Interviewer: The target is a ricin B lectin domain-containing protein from Marchantiales.

Target sequence: MAAEEHYGHHHLHRHEHRSNLHMTHNNPGGYNPAHPTGELVSVFSEANPNYRLAVKPDGVVLAFKNRHDPQQQWIKVDMRDKFTDQQGCPGFILINKATGMALKHGTELGDPVTAELWRPNYLDNSILWSQSSDVGKGYSTIRLVTNITLNLDADHGDRKHGGIKDGHRLLLHTWTKGENQKWKMEPVEVEPEPSPYDS

Starting minibinder sequence: SLRELERRYNNLSNQFVQEAQQVRNEVIDYFEPGPGAYSEEEEEEFMERMRRKMRKIFKKYRPLFRALEEKMEEALQ

Predicted starting complex, target first:
Amino acid sequence: MAAEEHYGHHHLHRHEHRSNLHMTHNNPGGYNPAHPTGELVSVFSEANPNYRLAVKPDGVVLAFKNRHDPQQQWIKVDMRDKFTDQQGCPGFILINKATGMALKHGTELGDPVTAELWRPNYLDNSILWSQSSDVGKGYSTIRLVTNITLNLDADHGDRKHGGIKDGHRLLLHTWTKGENQKWKMEPVEVEPEPSPYDS
Amino acid sequence: SLRELERRYNNLSNQFVQEAQQVRNEVIDYFEPGPGAYSEEEEEEFMERMRRKMRKIFKKYRPLFRALEEKMEEALQ
Repeated sequence: MAAEEHYGHHHLHRHEHRSNLHMTHNNPGGYNPAHPTGELVSVFSEANPNYRLAVKPDGVVLAFKNRHDPQQQWIKVDMRDKFTDQQGCPGFILINKATGMALKHGTELGDPVTAELWRPNYLDNSILWSQSSDVGKGYSTIRLVTNITLNLDADHGDRKHGGIKDGHRLLLHTWTKGENQKWKMEPVEVEPEPSPYDS
Repeated sequence: SLRELERRYNNLSNQFVQEAQQVRNEVIDYFEPGPGAYSEEEEEEFMERMRRKMRKIFKKYRPLFRALEEKMEEALQ
């Protein structure tokens, strides 16, 4: 009776493999979700600057401005070394200060804009955005780096449809020229510790 | 008072942030060995577990934030 032996590659599925630490240096421009670097910004629409892009337990919304709330603060991670859009504008990722989650889009008209933990070392186009040139008064569109026809849109947030309110939802939409598709990113200053000589 | 409600909101926000960032730290620790330590399928399963943990945190805090926001809205009117 002859037994046929098959060598399994169990070692490919083992979590104990130590050598990979020395082989992972070829990730130029890689970034670590816990330690993203970039300008800390607050994001608002021309439709109503008193409301800021936030991650709340209800999801990604526009929320009434609160300068002390890290849920309304975003690290803009520059990805220009790896991604540009069809117009040559640099790609970027927005990381929520409070949650460490990336602003995430789909690929289709009407898809909701969400926030999700992303996977390091994985190509994930769903968190890559770009910003247009000025579309008036220093505002720009924020759109998919891979498809500049789909913009961040405050759903029915233009004046004609009742404006922005607390908890306003965001989605992807084609260019309508509405105030609810025009965005600014404002630097957020980290408050310094009080000086011993502060009056 | 509105000032006391704002203090409670900040405390709740800090608690939410702390829990959310613990999940983020688990993701960091998992991926610390670098590419190739796990199969793509294992990484996807891990990420799905972490995303479920995050959804549970959001579900936990949603009614707490809603209740405080309602009280703050009433205090302004």

Designer: All structures and binding changes here are computed, not measured, and reflect how a structure prediction model rates each variant's interface.

Interviewer: What does Phe58Met, in the binder's second helix, do?

Designer: Predicted affinity increases, and this candidate becomes the incumbent. Phenylalanine rests against the target's Val55, Pro57 and Met101. Methionine gives up Val55, while binder Tyr9 gains a hydrogen bond to target Lys56. A flexible hydrophobic chain may fit this patch more easily than a rigid ring.

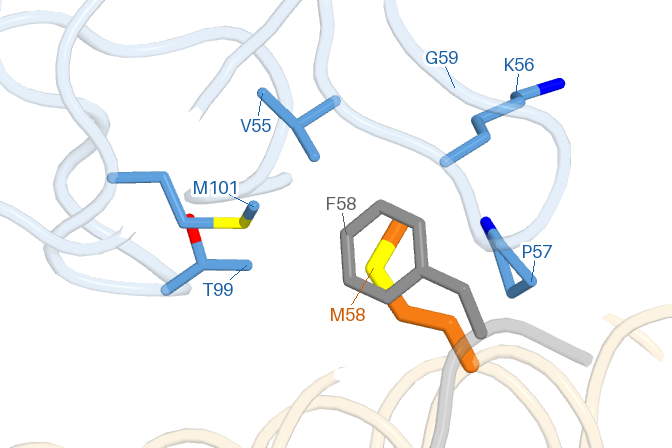
Phe58Met is shown with the old side chain gray, the new one orange, and target residues, including Val55, Pro57 and Met101, blue. These views use one predicted model apiece and draw its polar contacts as dashes; the description keeps to bonds found in a majority of the models.

Interviewer: And Phe65Tyr, further along that helix?

Designer: It is predicted to be beneficial and is carried forward. The ring still meets target Pro57, but in a shifted pose it also lies against Lys56 and hydrogen-bonds to Gln71. The added hydroxyl probably suits the polar rim of this patch.

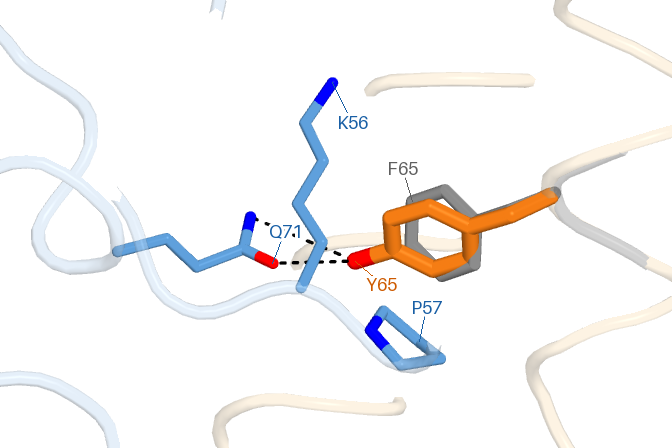
Phe65Tyr appears beside target Lys56, Pro57 and Gln71, with the old binder overlaid on the new pose.

Interviewer: What about Val17Ala, Phe31Pro, Pro35Leu and Tyr61Phe together?

Designer: They are predicted to destabilize the complex, so the incumbent stays. In the first helix, Ala17 keeps target Ala98 but loses valine's reach to Pro70 and Gln71, and Pro31 loses phenylalanine's contact with target Pro120. Loop residue Leu35 has no lasting partner, and Phe61 still meets target Pro57. Lost packing and a helix-disrupting proline are plausible causes, though neither is isolated.

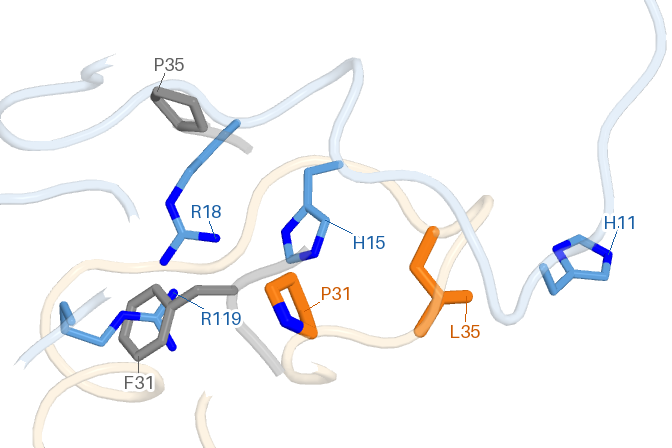
Phe31Pro and Pro35Leu are overlaid in the new pose near target His11, His15, Arg18 and Arg119.

Interviewer: How do Asp29Tyr, Glu32Thr, Arg49Tyr and Arg55Lys fare?

Designer: The set is predicted to be neutral and is not kept. Binder positions 29 and 49 have no stable contact before or after. Position 32 grazes target Ala34 instead of Asn32, and position 55 loses a faint contact with target Glu116. These helical sites seem peripheral.

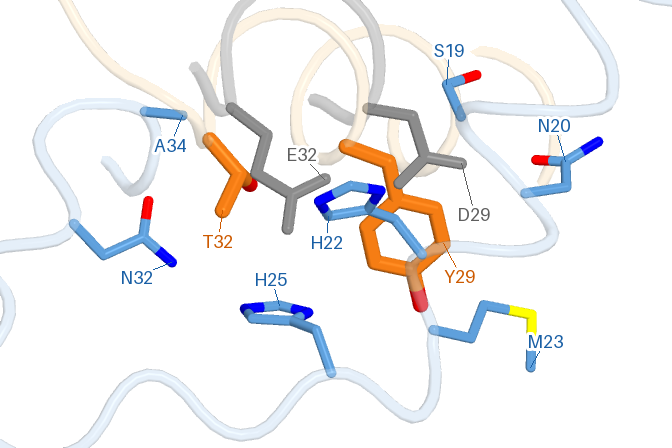
Glu32Thr and Asp29Tyr are drawn with target residues including Asn32 and Ala34.

Interviewer: What happens with Ser13Lys in the first helix?

Designer: Predicted affinity hardly changes, and serine stays. Its hydrogen bond to target Gln71 gives way to a salt bridge from lysine to target Asp69, perhaps an even trade of polar interactions.

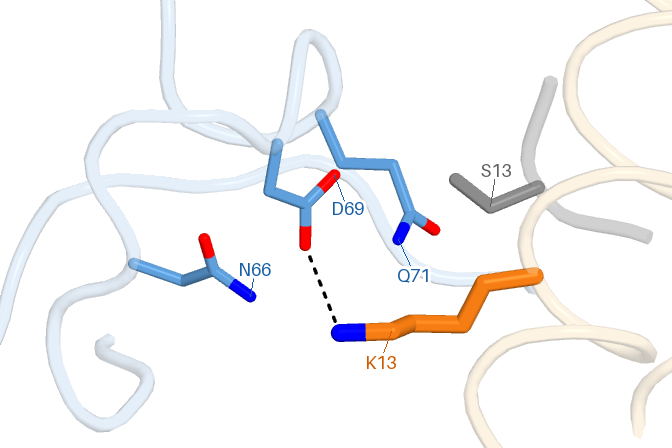
Ser13Lys is shown with target Asn66, Asp69 and Gln71.

Interviewer: And Glu26Ser, in the same helix?

Designer: By the model, it is about as likely to bind, so the incumbent stands. Neither side chain engages the target, which may be why removing the charge matters little.

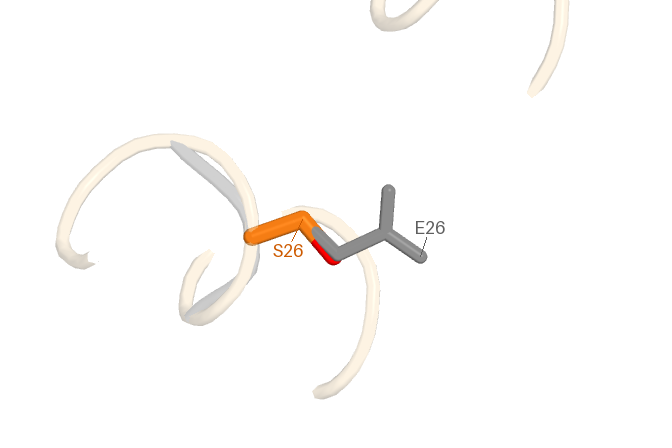
Glu26Ser is overlaid in the new pose, with no target residue near enough to draw.

Interviewer: What about Tyr38His, in the binder's loop?

Designer: The prediction is neutral, and tyrosine is retained. It only brushes target His10 and His13, so little seems lost when histidine lets those contacts go.

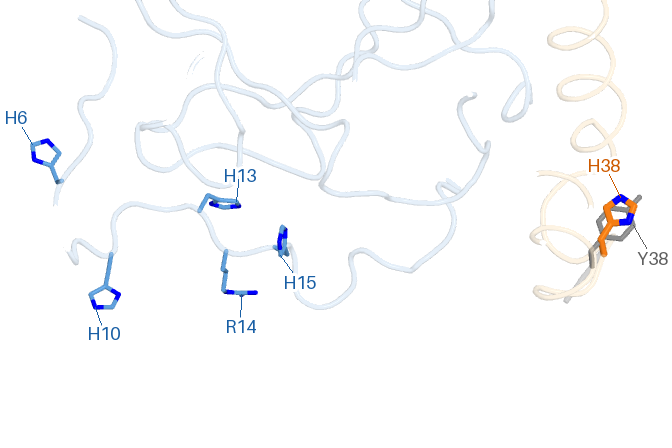
Tyr38His appears with target residues including His10 and His13.

Interviewer: What does Ala20Trp do in the first helix?

Designer: Predicted affinity decreases sharply, and the candidate is dropped. Alanine sits against target Thr99, and tryptophan also reaches Met101 and Leu117. But the pose shifts, binder Arg51 loses its hydrogen bond to the target's Leu117 backbone, and binder Met54 leaves Thr99. With its neighbours unchanged, the large ring probably crowds the interface.

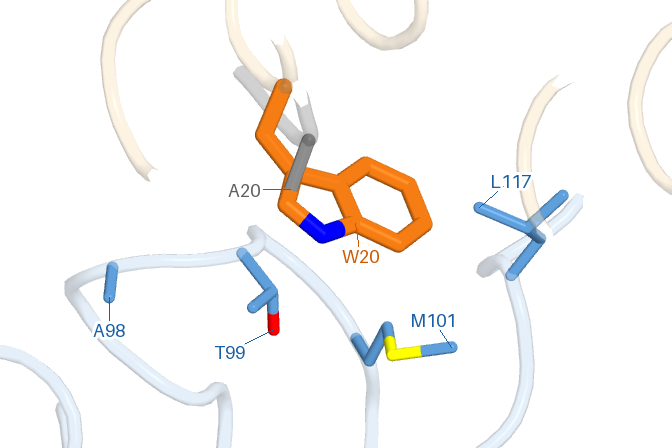
Ala20Trp is shown among target Ala98, Thr99, Met101 and Leu117.

Interviewer: And Ala20Gln with Glu26Lys, Glu43Phe and Arg62Ala?

Designer: That combination is predicted to be strongly deleterious and is discarded. Gln20 still meets target Thr99, and Lys26 makes no lasting contact. In the second helix, Phe43 leans on target Arg119 without glutamate's salt bridge, although binder Glu40 forms one instead. Ala62 touches target Pro57 but loses arginine's hydrogen bond to that backbone and its salt bridge with Asp58. These polar losses may matter, but no single substitution can be blamed.

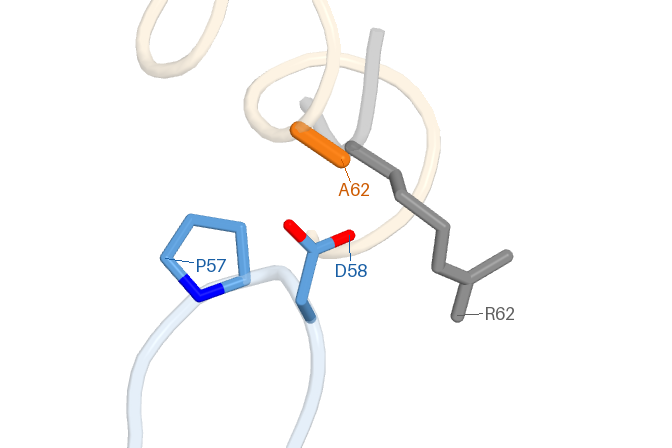
Arg62Ala is drawn beside target Pro57 and Asp58.

Interviewer: How about Asn25Gln, Pro33His, Glu42Lys and Tyr65Met?

Designer: This candidate is less likely to bind, by the model, and is set aside. Met65 keeps target Pro57 but loses tyrosine's contact with Lys56 and hydrogen bond to Gln71. The salt bridge from binder Glu69 to target Lys56 also goes. Positions 33 and 42 lose target His13 and a faint touch on Tyr7, respectively, while position 25 remains unengaged. The result fits a useful role for Tyr65 without isolating it.

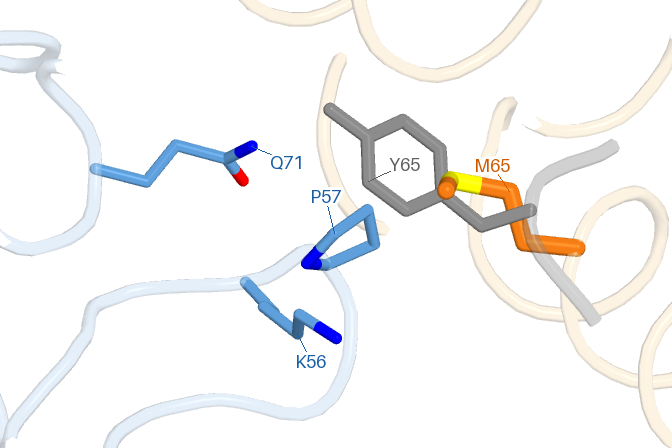
Tyr65Met appears with target Lys56, Pro57 and Gln71.

Interviewer: What comes of Ser13Tyr, Val17Gly, Ala20Tyr and Met54Leu?

Designer: Predicted affinity is about the same, so the incumbent remains. Tyr13 trades serine's hydrogen bond for packing against target Asp69, Pro70 and Gln71, covering ground that Gly17 vacates. Tyr20 extends from target Thr99 to Met101, both of which position 54 gives up while keeping Leu117. So a large residue can be tolerated at position 20, possibly because its changed neighbours make room.

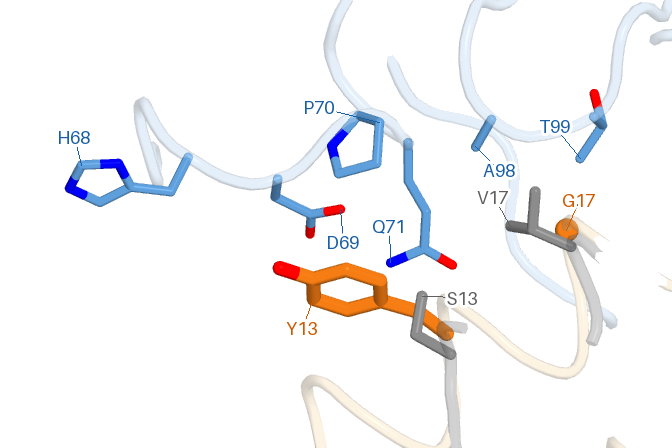
Ser13Tyr and Val17Gly are overlaid in the new pose near target Asp69, Pro70, Gln71 and Ala98.

Interviewer: And Asp29Gln alone?

Designer: It is predicted to be neutral and is not adopted. Neither residue at this first-helix site has a steady partner on the target.

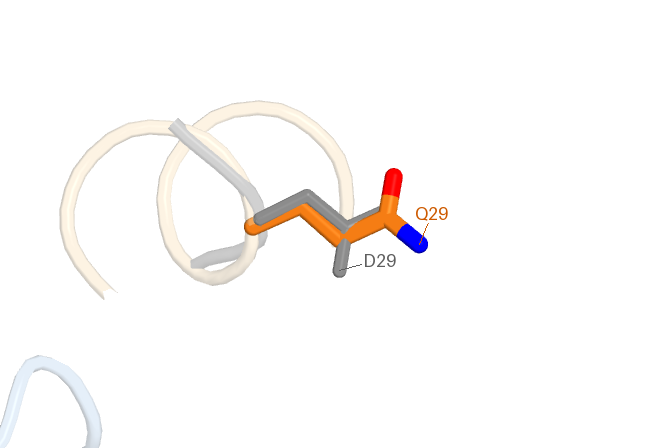
Asp29Gln is overlaid in the new pose, with no target residue within drawing distance.

Interviewer: What about Tyr9Asp, Phe16Ser, Ala37His and Arg55Phe?

Designer: They are predicted to destabilize the complex greatly, and none is kept. Asp9 loses tyrosine's hydrogen bond to target Lys56. Phe16 nestles against target Pro57, Gln71 and Thr99, whereas serine only skims Ala98. The binder docks differently, with Phe55 on target Pro57 and loop position 37 still unengaged. Removing the first helix's aromatic side chains may unseat it, though the effects cannot be separated.

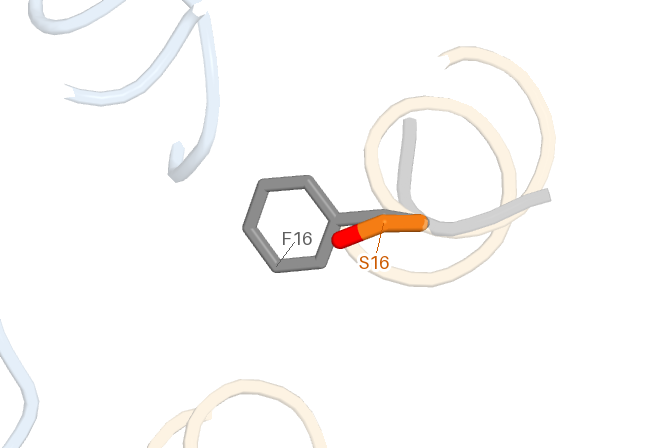
Phe16Ser is overlaid in the new pose, where no target residue is close enough to show.

Interviewer: What does Met47Gln do in the second helix?

Designer: By the model, binding becomes far less likely, so methionine stays. It lies against target Leu117 and Arg119, while the glutamine variant cannot be placed reliably, leaving its contacts unknown. A polar amide is presumably a poor match for leucine and the hydrocarbon stem of arginine.

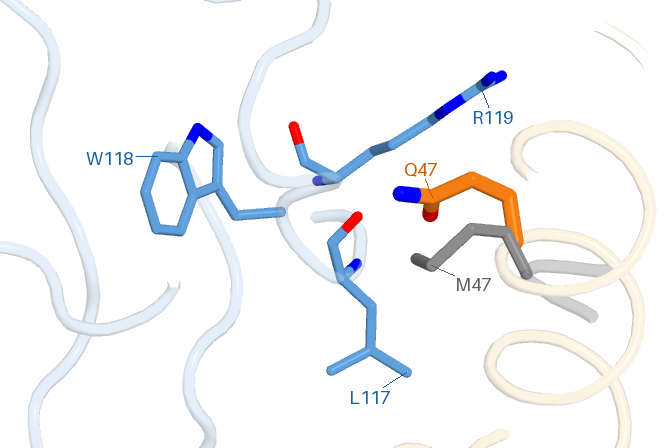
Met47Gln is laid onto the earlier pose beside target Leu117, Trp118 and Arg119.

Interviewer: And Tyr38Ser in the loop?

Designer: Predicted affinity is essentially unchanged, and the incumbent holds. Like histidine, serine drops the glancing contacts with target His10 and His13, again suggesting that they contribute little.

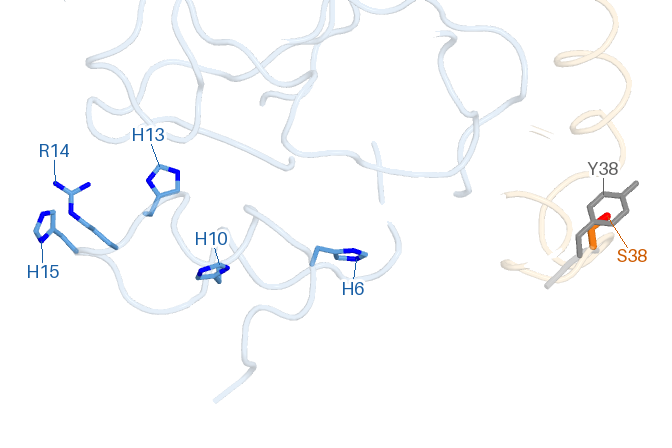
Tyr38Ser is shown with target residues including His10 and His13.

Interviewer: How do Asn25Asp, Ile28Tyr, Glu40Gln and Glu44Asp fare?

Designer: They are predicted to stabilize the complex, and all four enter the incumbent. In the first helix, Ile28 meets only target His35, while tyrosine also spreads over Ala34, Pro36 and Trp118. In the second, Asp44 turns a faint contact with target Arg119 into a salt bridge. Position 25 remains unengaged, and position 40 still brushes target Arg119 and Tyr122. Broader aromatic packing and the new charge pair may both help, but the credit belongs to the set.

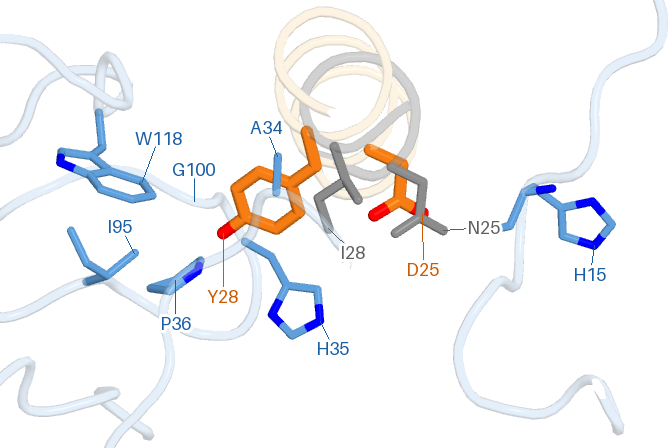
Ile28Tyr and Asn25Asp appear with target residues including Ala34, His35, Pro36 and Trp118.

Interviewer: What about Glu43Asp in the second helix?

Designer: The model rates it neutral, and glutamate stays. The shorter side chain loses the salt bridge and merely grazes target Arg119. Neighbouring binder Asp44 may cushion that loss.

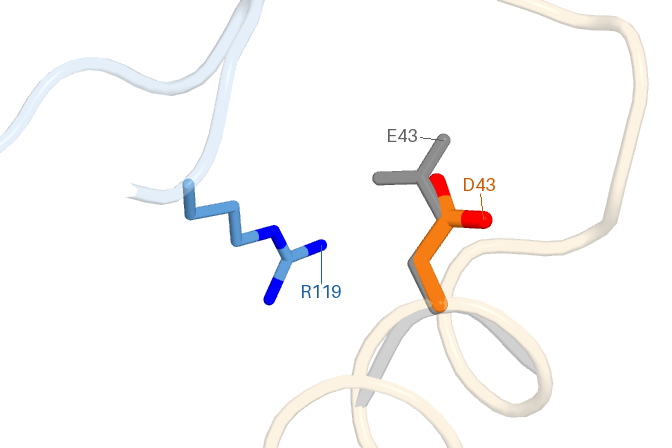
Glu43Asp is overlaid in the new pose beside target Arg119.

Interviewer: And Arg66Ser, in that same helix?

Designer: Predicted affinity barely moves, so arginine is retained. It pairs with target Asp58 but also sits near the positively charged target Arg169. Serine removes both attraction and repulsion, which may roughly cancel.

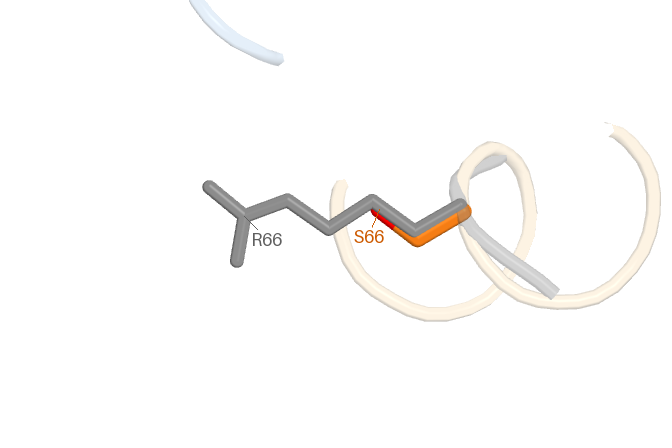
Arg66Ser is overlaid in the new pose, with no target residue close enough to draw.

Interviewer: Which design is best overall?

Designer: It is the incumbent carrying Phe58Met, Phe65Tyr, Asn25Asp, Ile28Tyr, Glu40Gln and Glu44Asp. Its predicted affinity is far above the starting design's, and its interface is modelled with confidence.

Final sequence: SLRELERRYNNLSNQFVQEAQQVRDEVYDYFEPGPGAYSQEEEDEFMERMRRKMRKIMKKYRPLYRALEEKMEEALQ

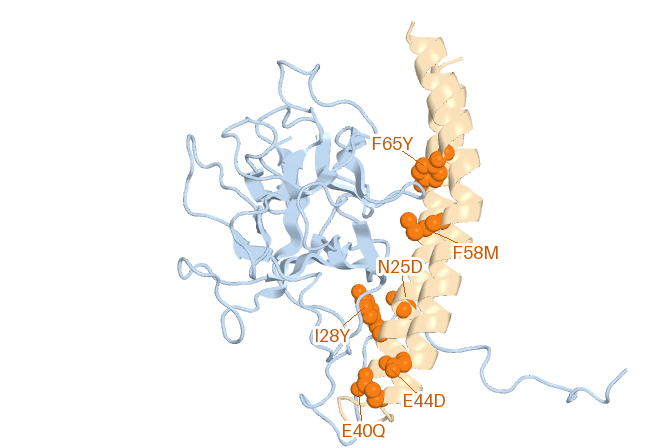
The final complex shows the target in pale blue and the binder in pale orange, with side chains that differ from the start as orange spheres.

Interviewer: What does this target want from a binder?

Designer: The predictions favor a close-fitting, largely hydrophobic centre over target Pro57, Thr99, Met101 and Leu117. The binder supplies it with aromatic Phe16, small Ala20, and flexible methionines at 47, 54 and 58. At the edges, they favor Tyr65, whose hydroxyl reaches target Gln71, and, on evidence from a combined change, Tyr28 against target His35 and Trp118.

Around that centre, the favored design matches charges: binder Glu43 and Asp44 face target Arg119, binder Arg51 and Arg62 pair with target Glu116 and Asp58, and binder Glu69 meets target Lys56. Binder positions 26, 29, 38 and 66 tolerate the single substitutions tried.

The predictions argue against glutamine at 47 and against tryptophan at 20 with its neighbours unchanged. Less directly, they disfavor proline at 31 and stripping away the side chains of Tyr9, Phe16 or Arg62.